# Nanobody substitutions against a cytochrome b5 heme-binding domain protein

The target is a cytochrome b5 heme-binding domain-containing protein from flowering plants (Mesangiospermae).

Target sequence: MAAELTAAQLRAYDGSDPSKPIYVSVRGKVYDVTSGRGFYGPGGAYAIFAGREASRALGKMSKDDADVSGDLSGLSDKELGVLADWETKFQAKYPVVARLTE

Starting nanobody sequence: DVQLVESGGGLVQPGGSLRLSCAASGFTGPIYMEGWFRQAPGKEREFIGSILVRYKTPFYAVSEKGRFTISRDNSKNTLYLQMNSLRPEDTAVYYCAADVGNSPGTEFEYWGQGTLVTVSS

Folding the sequences together gives this model.
């Protein structure tokens, strides 16, 4: 795993192009969630996170577009714990393929 | 021996309420997340919402408009779906599902058999 992606490049992997994998970034690690296409692909329950850094939204359990970001400011200890559980789940289910850069 | 068993379905009048249960048994490790789904006749399975088991924090489908509440009693290892203001279009088989975090590429590894909810005069 040697690749780096900017946020702009990451958006190419939002599932809209079926010839490309689907990526989600959590705490700056980019996971290949293509095997979870039923949830992360277009129309799926988690599609809003595809091609994006989702840490804040995952910690808050939010589908608000404004919460789909890496900004962890203002999250409570409970919300940070929720994010840690999501991160553990991603690490168990999906390979890391890149890290997110600016 | 791993089981998810839904119960509490039945016939209810429009405007009524119903609480569904999903009892989990036989799991040897932690359950990270549970979800509720439904499937109406002739339609695709629809996600209703999920809950992180440790924190009991629910996550609802965008289409959910606040009539349904997901909760969990961790001492009974039982997931609940409280459905209020029921409408005929809520008629479906309701399923629970569990994510145990150990199957790469699968969001929910275990599924119940379903419980039928019929909303009709």
């Amino acid at each position: 795993m040697a690749a780096e992606l900017t946020a702009a490049q990451l958006r190419a992997y939002d599932g809209s192009d079926p010839s490309k994998p689907i990526y989600v970034s959590v705490r700056g690690k980019v996971y290949d969630v293509t095997s979870g296409r039923g949830f992360y692909g277009p129309g799926g329950a988690y599609a809003i996170f595809a091609g994006r850094e989702a840490s804040r939204a995952l910690g808050k359990m939010s589908k608000d577009d404004a919460d789909v970001s890496g900004d962890l400011s203002g999250l409570s200890d409970k919300e940070l714990g929720v994010l840690a559980d999501w991160e553990t789940k991603f690490q168990a289910k999906y390979p890391v393929v890149a890290r997110l850069t600016e | 021996d791993v089981q998810l068993v839904e119960s509490g379905g039945g016939l209810v009048q429009p405007g009524g309420s119903l609480r569904l249960s999903c009892a989990a048994s036989g799991f040897t490790g932690p359950i990270y997340m549970e979800g509720w789904f439904r499937q109406a006749p002739g339609k695709e399975r629809e996600f209703i919402g999920s809950i992180l088991v440790r924190y009991k924090t629910p996550f609802y489908a965008v289409s959910e408009k606040g009539r349904f509440t997901i909760s969990r009693d961790n001492s009974k290892n039982t997931l609940y779906l409280q459905m209020n203001s029921l409408r005929p279009e809520d008629t479906a088989v309701y399923y629970c599902a569990a994510d145990v975090g150990n199957s790469p590429g699968t969001e929910f590894e275990y599924w119940g058999q379903g419980t039928l909810v019929t909303v009709s005069s």

The site is largely helical. The target presents aromatic residues (F39, Y40, Y46, F49, W86, Y94), nonpolar M61 and V82, acidic D85, and lysines including K63, K89 and K93. Numbering is sequential along each chain and follows no antibody scheme.

All structures and effects on binding here come from a prediction model, not from experiments. Each design is built on the running best, initially the starting nanobody, and compared with it.

## R54Y and T106F

What happens when aromatic rings enter the binding loops CDR2 and CDR3?

Prediction: The design is much less likely to bind, by the model. Originally, binder R54 forms a salt bridge with target D85, and binder T106 has a backbone hydrogen bond with target K93. The variant cannot be placed reliably, so its contacts are unknown and neither substitution can be singled out.

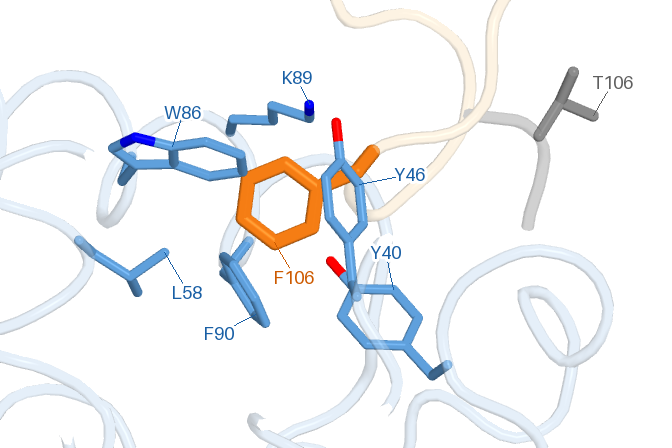
T106F, overlaid on the earlier pose, with the old side chain gray, the new one orange, and target residues including Y40, W86 and K89 blue. In every panel, a dashed line is a polar contact in that particular model; the text follows the consensus of the predictions, so the two can differ.

## F59I and E107A

How do smaller side chains fare at binder positions 59 and 107?

Prediction: Binding becomes far less likely, by the model. Binder F59 in CDR2 rests against target Y46, F49, M61 and K63, while binder E107 in CDR3 pairs with target K89 and hydrogen-bonds to Y94. Losing the ring, the carboxylate or both may be responsible, but no dependable structure emerges.

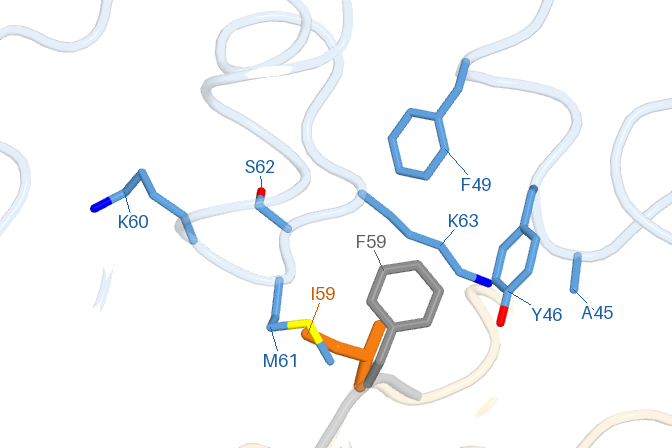
F59I, overlaid on the earlier pose, near target Y46, F49, M61 and K63.

## M33A and E109D

What follows from shortening a CDR1 methionine and a CDR3 glutamate?

Prediction: By the model, this design is less likely to bind. Binder M33 touches target W86, and binder E109 forms a salt bridge with target K93. Shorter side chains might not reach these partners, though the variant's placement is uncertain.

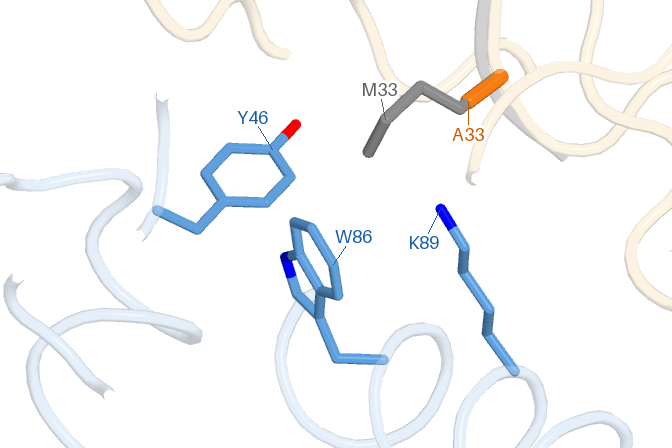
M33A beside target Y46, W86 and K89.

## Y32H and G101L

What do histidine in CDR1 and leucine in CDR3 do together?

Prediction: The design is more likely to bind, by the model, and becomes the running best. Binder Y32 and G101 only graze the target, whereas H32 lies against target D85 and K89, and L101 meets target T88. Binder E107 also gains contact with target Y40. A closer fit along the helix plausibly helps, though neither substitution is tested alone.

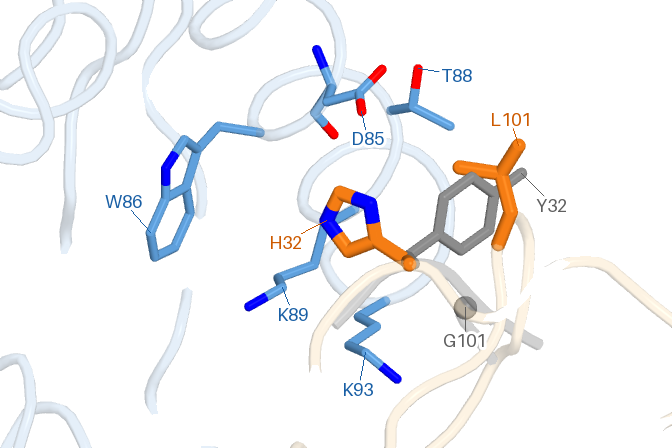
Y32H and G101L with target D85, T88 and K89.

## L52V and R54K

Do two conservative substitutions in CDR2 matter?

Prediction: The model finds binding about as likely as before, and the running best stays. Binder V52 keeps leucine's contact with target M61 but loses V82, and binder K54 hardly reaches target D85. The arginine's salt bridge therefore seems dispensable in this pairing.

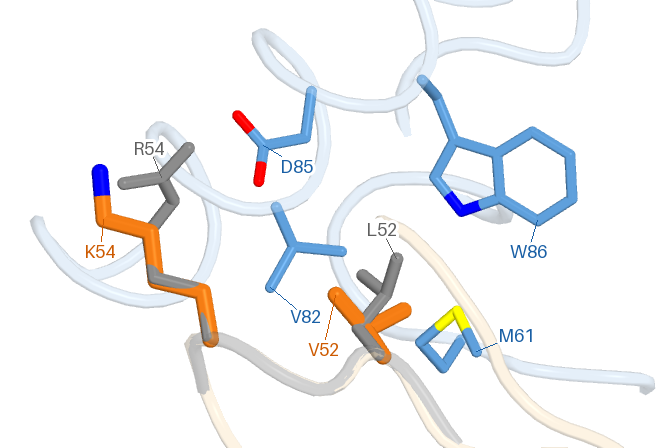
L52V and R54K with target M61, V82 and D85.

## L52M

What if binder position 52 takes methionine?

Prediction: This design is much more likely to bind, by the model, and is carried forward. Binder M52 retains target M61 and V82 and also reaches D85 and W86, while binder H32 gains a hydrogen bond to target D85. The longer, flexible, unbranched chain probably fills space that leucine and valine cannot.

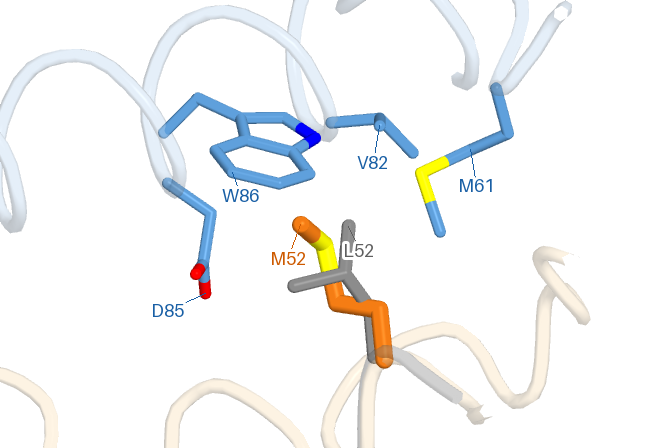
L52M among target M61, V82, D85 and W86.

## D99W and T106E

How does CDR3 respond to losing one acid and gaining another?

Prediction: The model makes binding far less likely. Binder D99 forms salt bridges with target K89 and K93, which bulky, neutral tryptophan cannot do, and binder T106 has a backbone hydrogen bond with K93. Lost charge pairing is a plausible cause, but the variant has no trustworthy placement and either substitution could contribute.

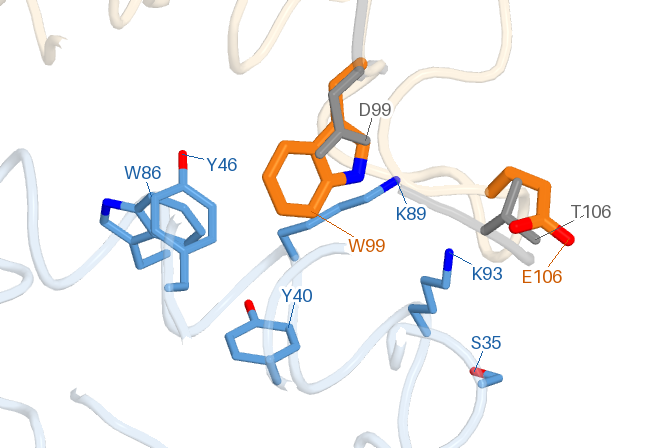
D99W and T106E near target W86, K89 and K93.

## G105Y and E107F

What is the effect of two new aromatic residues in CDR3?

Prediction: The result is much less likely to bind, by the model. Binder Y105 makes a backbone hydrogen bond with target K93, which glycine only brushes. Binder F107 still touches target F39 and Y46 but lacks glutamate's hydrogen bonds to Y40 and Y94 and its salt bridge with K89. The added rings may compensate poorly for these polar contacts.

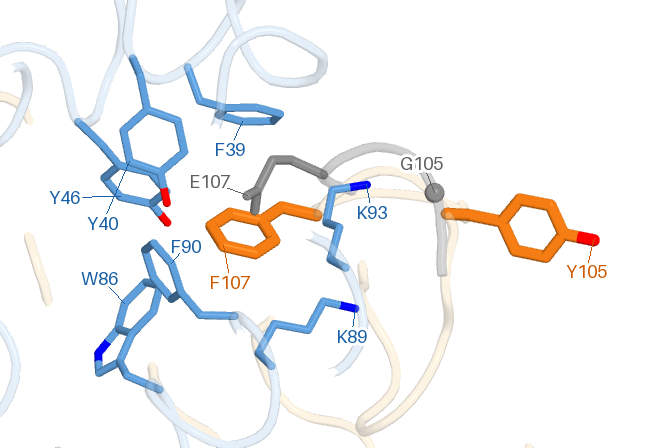
G105Y and E107F with target F39, Y46, K89 and K93.

## H32W and R54Y

What happens with large rings at two binder positions facing target D85?

Prediction: By the model, binding is far less likely. Binder W32 keeps histidine's contacts with target D85, W86 and K89 but loses the hydrogen bond to D85. Binder Y54 gives up the salt bridge and finds no lasting partner. Removing both polar links, or adding so much bulk, may be the cause.

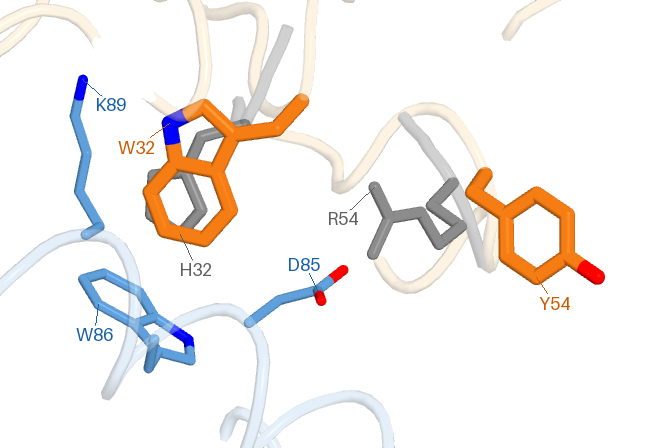
H32W and R54Y beside target D85, W86 and K89.

## S103N

How does asparagine fare in place of this CDR3 serine?

Prediction: The design is about equally likely to bind, by the model, and is not kept. Binder position 103 loses its backbone hydrogen bond with target K93, but binder V100 and G105 gain such bonds, perhaps offsetting the loss.

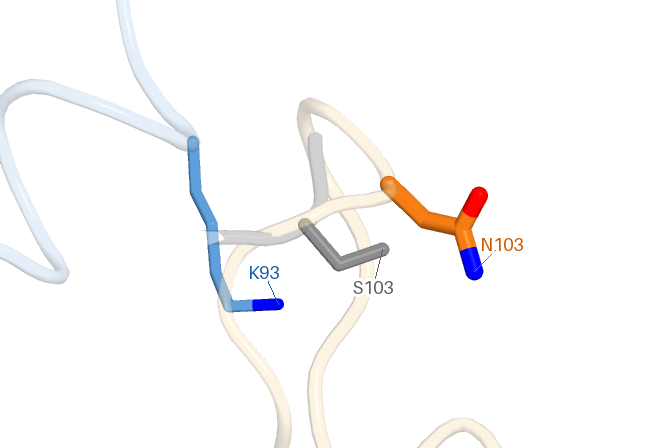
S103N near target K93.

## H32T

What does a small polar residue do at binder position 32?

Prediction: The modelled likelihood of binding is essentially unchanged, and histidine stays. Threonine loses the contacts with target D85, W86 and K89. Meanwhile, binder M33 reaches target K89 and binder S50 hydrogen-bonds to target Y46, suggesting that the interface can adjust.

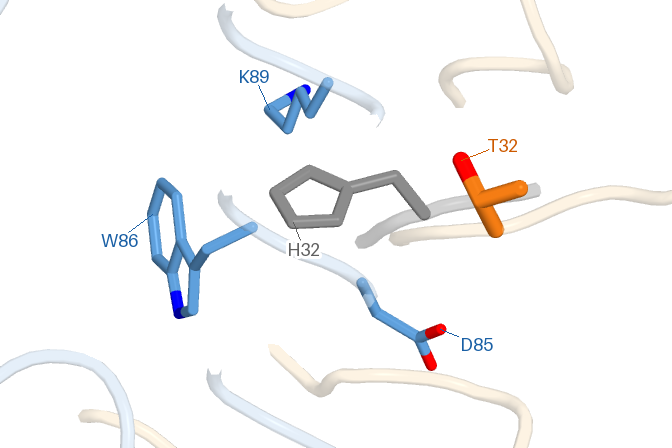
H32T with target D85, W86 and K89.

## T57W and F59V

What happens when one CDR2 side chain grows and another shrinks?

Prediction: This nanobody is far less likely to bind, by the model. Binder T57 touches target M61, and binder F59 covers target Y46, F49, M61 and K63. Valine may be too small for that patch, or tryptophan may crowd it, but the variant's structure is too uncertain to tell.

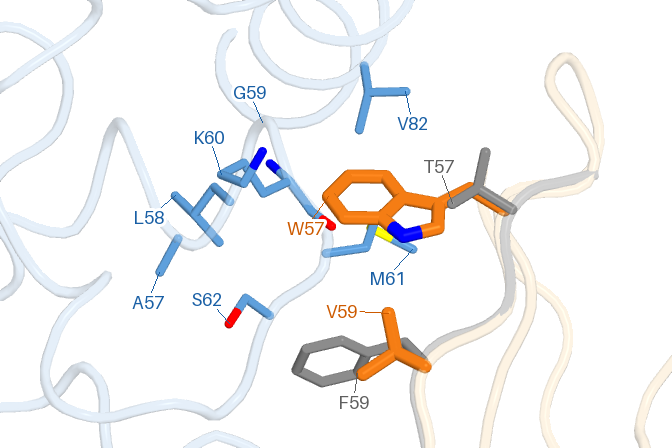
T57W and F59V, overlaid on the earlier pose, near target M61, S62 and V82.

## E107I

What if a branched hydrocarbon replaces this CDR3 glutamate?

Prediction: Binding is about as likely as before, by the model, so glutamate remains. Binder I107 loses the side-chain hydrogen bonds and the salt bridge with target K89, yet still sits against target F39, Y40 and Y46. Nonpolar contact may make up the difference in this design.

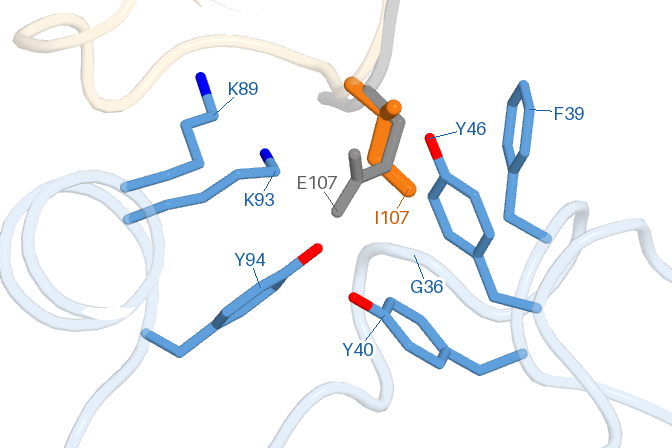
E107I among target F39, Y40, Y46, K89 and Y94.

## S103Q and T106D

How do an amide and an acid fare together in CDR3?

Prediction: By the model, the design is more likely to bind, and it becomes the running best. Both binder positions keep their backbone hydrogen bonds with target K93. Elsewhere, binder H32 shifts its hydrogen bond to the backbone of target D85 and meets T88, while binder M33 trades target M61 for K89. Extra negative charge may suit the target's lysines, although binder D106 forms no salt bridge.

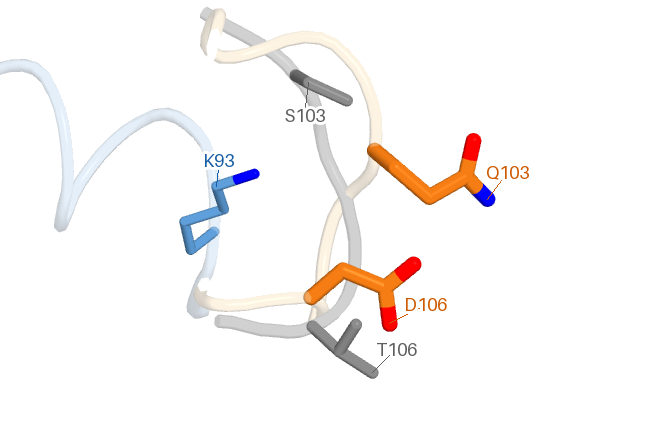
S103Q and T106D near target K93.

## D106Q

What if binder position 106 takes neutral glutamine?

Prediction: The variant is less likely to bind, by the model, and aspartate stays. The backbone hydrogen bond with target K93 survives, but binder H32 and M33 return to their earlier contacts. Since binder Q103 is unchanged, the side chain at 106 matters in itself. Its direct contacts do not explain why; charge or loop shape may be involved.

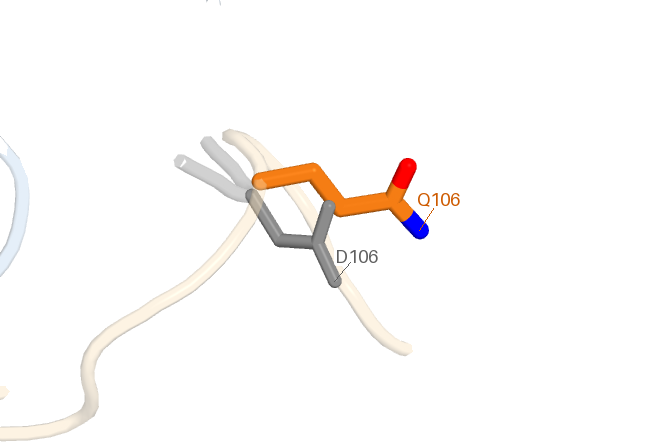
D106Q, with no target residue close enough to be drawn.

## H32K and E107I

How does isoleucine at binder position 107 combine with lysine in CDR1?

Prediction: The combination is much less likely to bind, by the model. Binder K32 loses histidine's hold on target D85, T88 and K89. Binder I107 keeps target F39 and Y40 but gives up Y46, the hydrogen bond to Y94 and the salt bridge with K89. Both substitutions make the binder more positive, which probably suits this lysine-rich surface poorly.

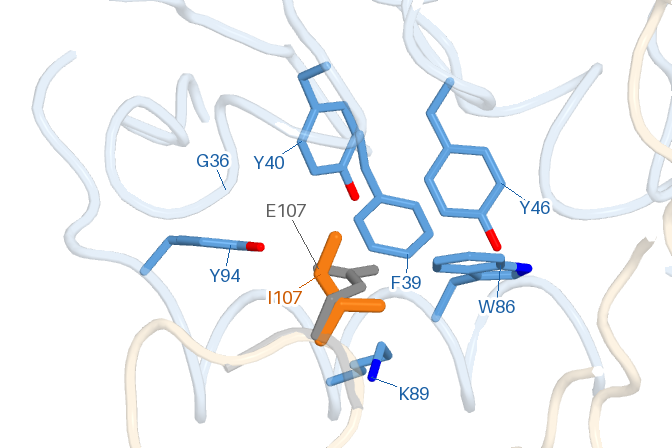
E107I beside target F39, Y40, Y46 and K89.

## P58T and E107I

What if the same isoleucine accompanies threonine in place of a CDR2 proline?

Prediction: The model rates binding far less likely. Binder position 58 only skims target M61 with either residue. Binder I107 still meets target F39, Y40 and Y46 but lacks the K89 salt bridge and the Y94 hydrogen bond. Because E107I alone is tolerated earlier, either proline's rigidity matters or this running best may depend more on glutamate.

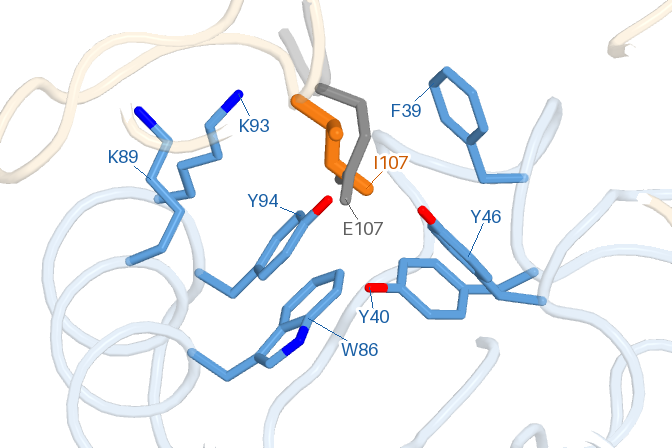
E107I with target F39, Y40, Y46, K89 and K93.

## M33F and E109D

What do a ring at binder position 33 and a shorter acid at 109 do?

Prediction: They leave the nanobody less likely to bind, by the model. Binder F33 keeps methionine's contacts with target W86 and K89, and binder D109 still pairs with target K93, so direct contacts do not explain the drop. Binder framework residues A61 and E64 lose backbone hydrogen bonds with target K63 while binder Y60 gains one, hinting at a shifted fit.

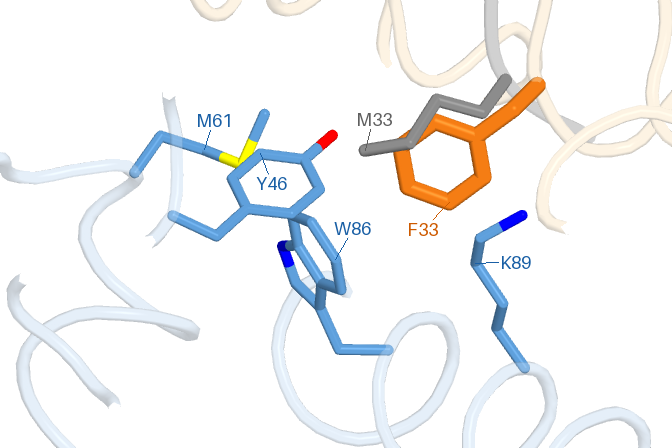
M33F among target Y46, M61, W86 and K89.

## E107V

How does valine alone fare at binder position 107?

Prediction: By the model, this design is far less likely to bind. Binder V107 touches target F39 and Y46 but loses Y40, the salt bridge with K89 and the hydrogen bond to Y94. Valine apparently supplies neither glutamate's polar links nor isoleucine's reach to Y40.

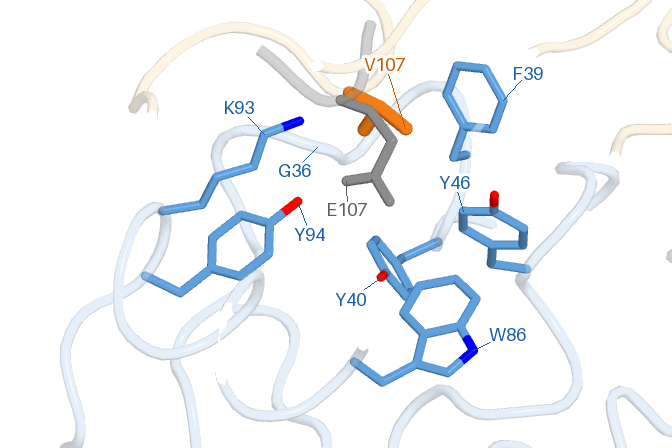
E107V near target F39, Y40, Y46 and Y94.

## The overall best design

The best design carries Y32H, L52M, G101L, S103Q and T106D. It is much more likely to bind than the starting nanobody, by the model, and its interface is predicted with confidence.

Final sequence: DVQLVESGGGLVQPGGSLRLSCAASGFTGPIHMEGWFRQAPGKEREFIGSIMVRYKTPFYAVSEKGRFTISRDNSKNTLYLQMNSLRPEDTAVYYCAADVLNQPGDEFEYWGQGTLVTVSS

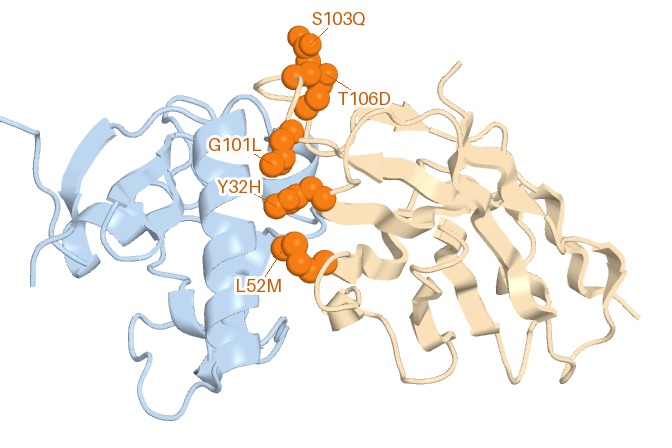
The whole final complex, with the target pale blue, the binder pale orange and the side chains that differ from the start as orange spheres.

## What this target wants from a binder

The predictions favor an acidic CDR3 facing target K89 and K93. Binder D99, E107 and E109 supply salt bridges, positions 103, 105 and 106 add backbone hydrogen bonds, and aspartate is preferred to glutamine at 106. Glutamate suits position 107 because it appears to combine aromatic contact with polar links.

In CDR2, the clearest predicted gain comes from flexible methionine at binder position 52, reaching target D85 and W86. The favored design also keeps binder Y55 along the target helix and binder F59 over target Y46, F49 and M61. Binder H32 and L101 help as a pair, with M33 beside target W86, though threonine is tolerated at 32.

The predictions disfavor valine at binder position 107, and tolerate isoleucine there only in one earlier design. On the less direct evidence of paired substitutions, they also advise against shrinking binder F59, removing the charge at 99, adding lysine at 32, or placing large rings at 32, 33, 54, 57 and 105 to 107.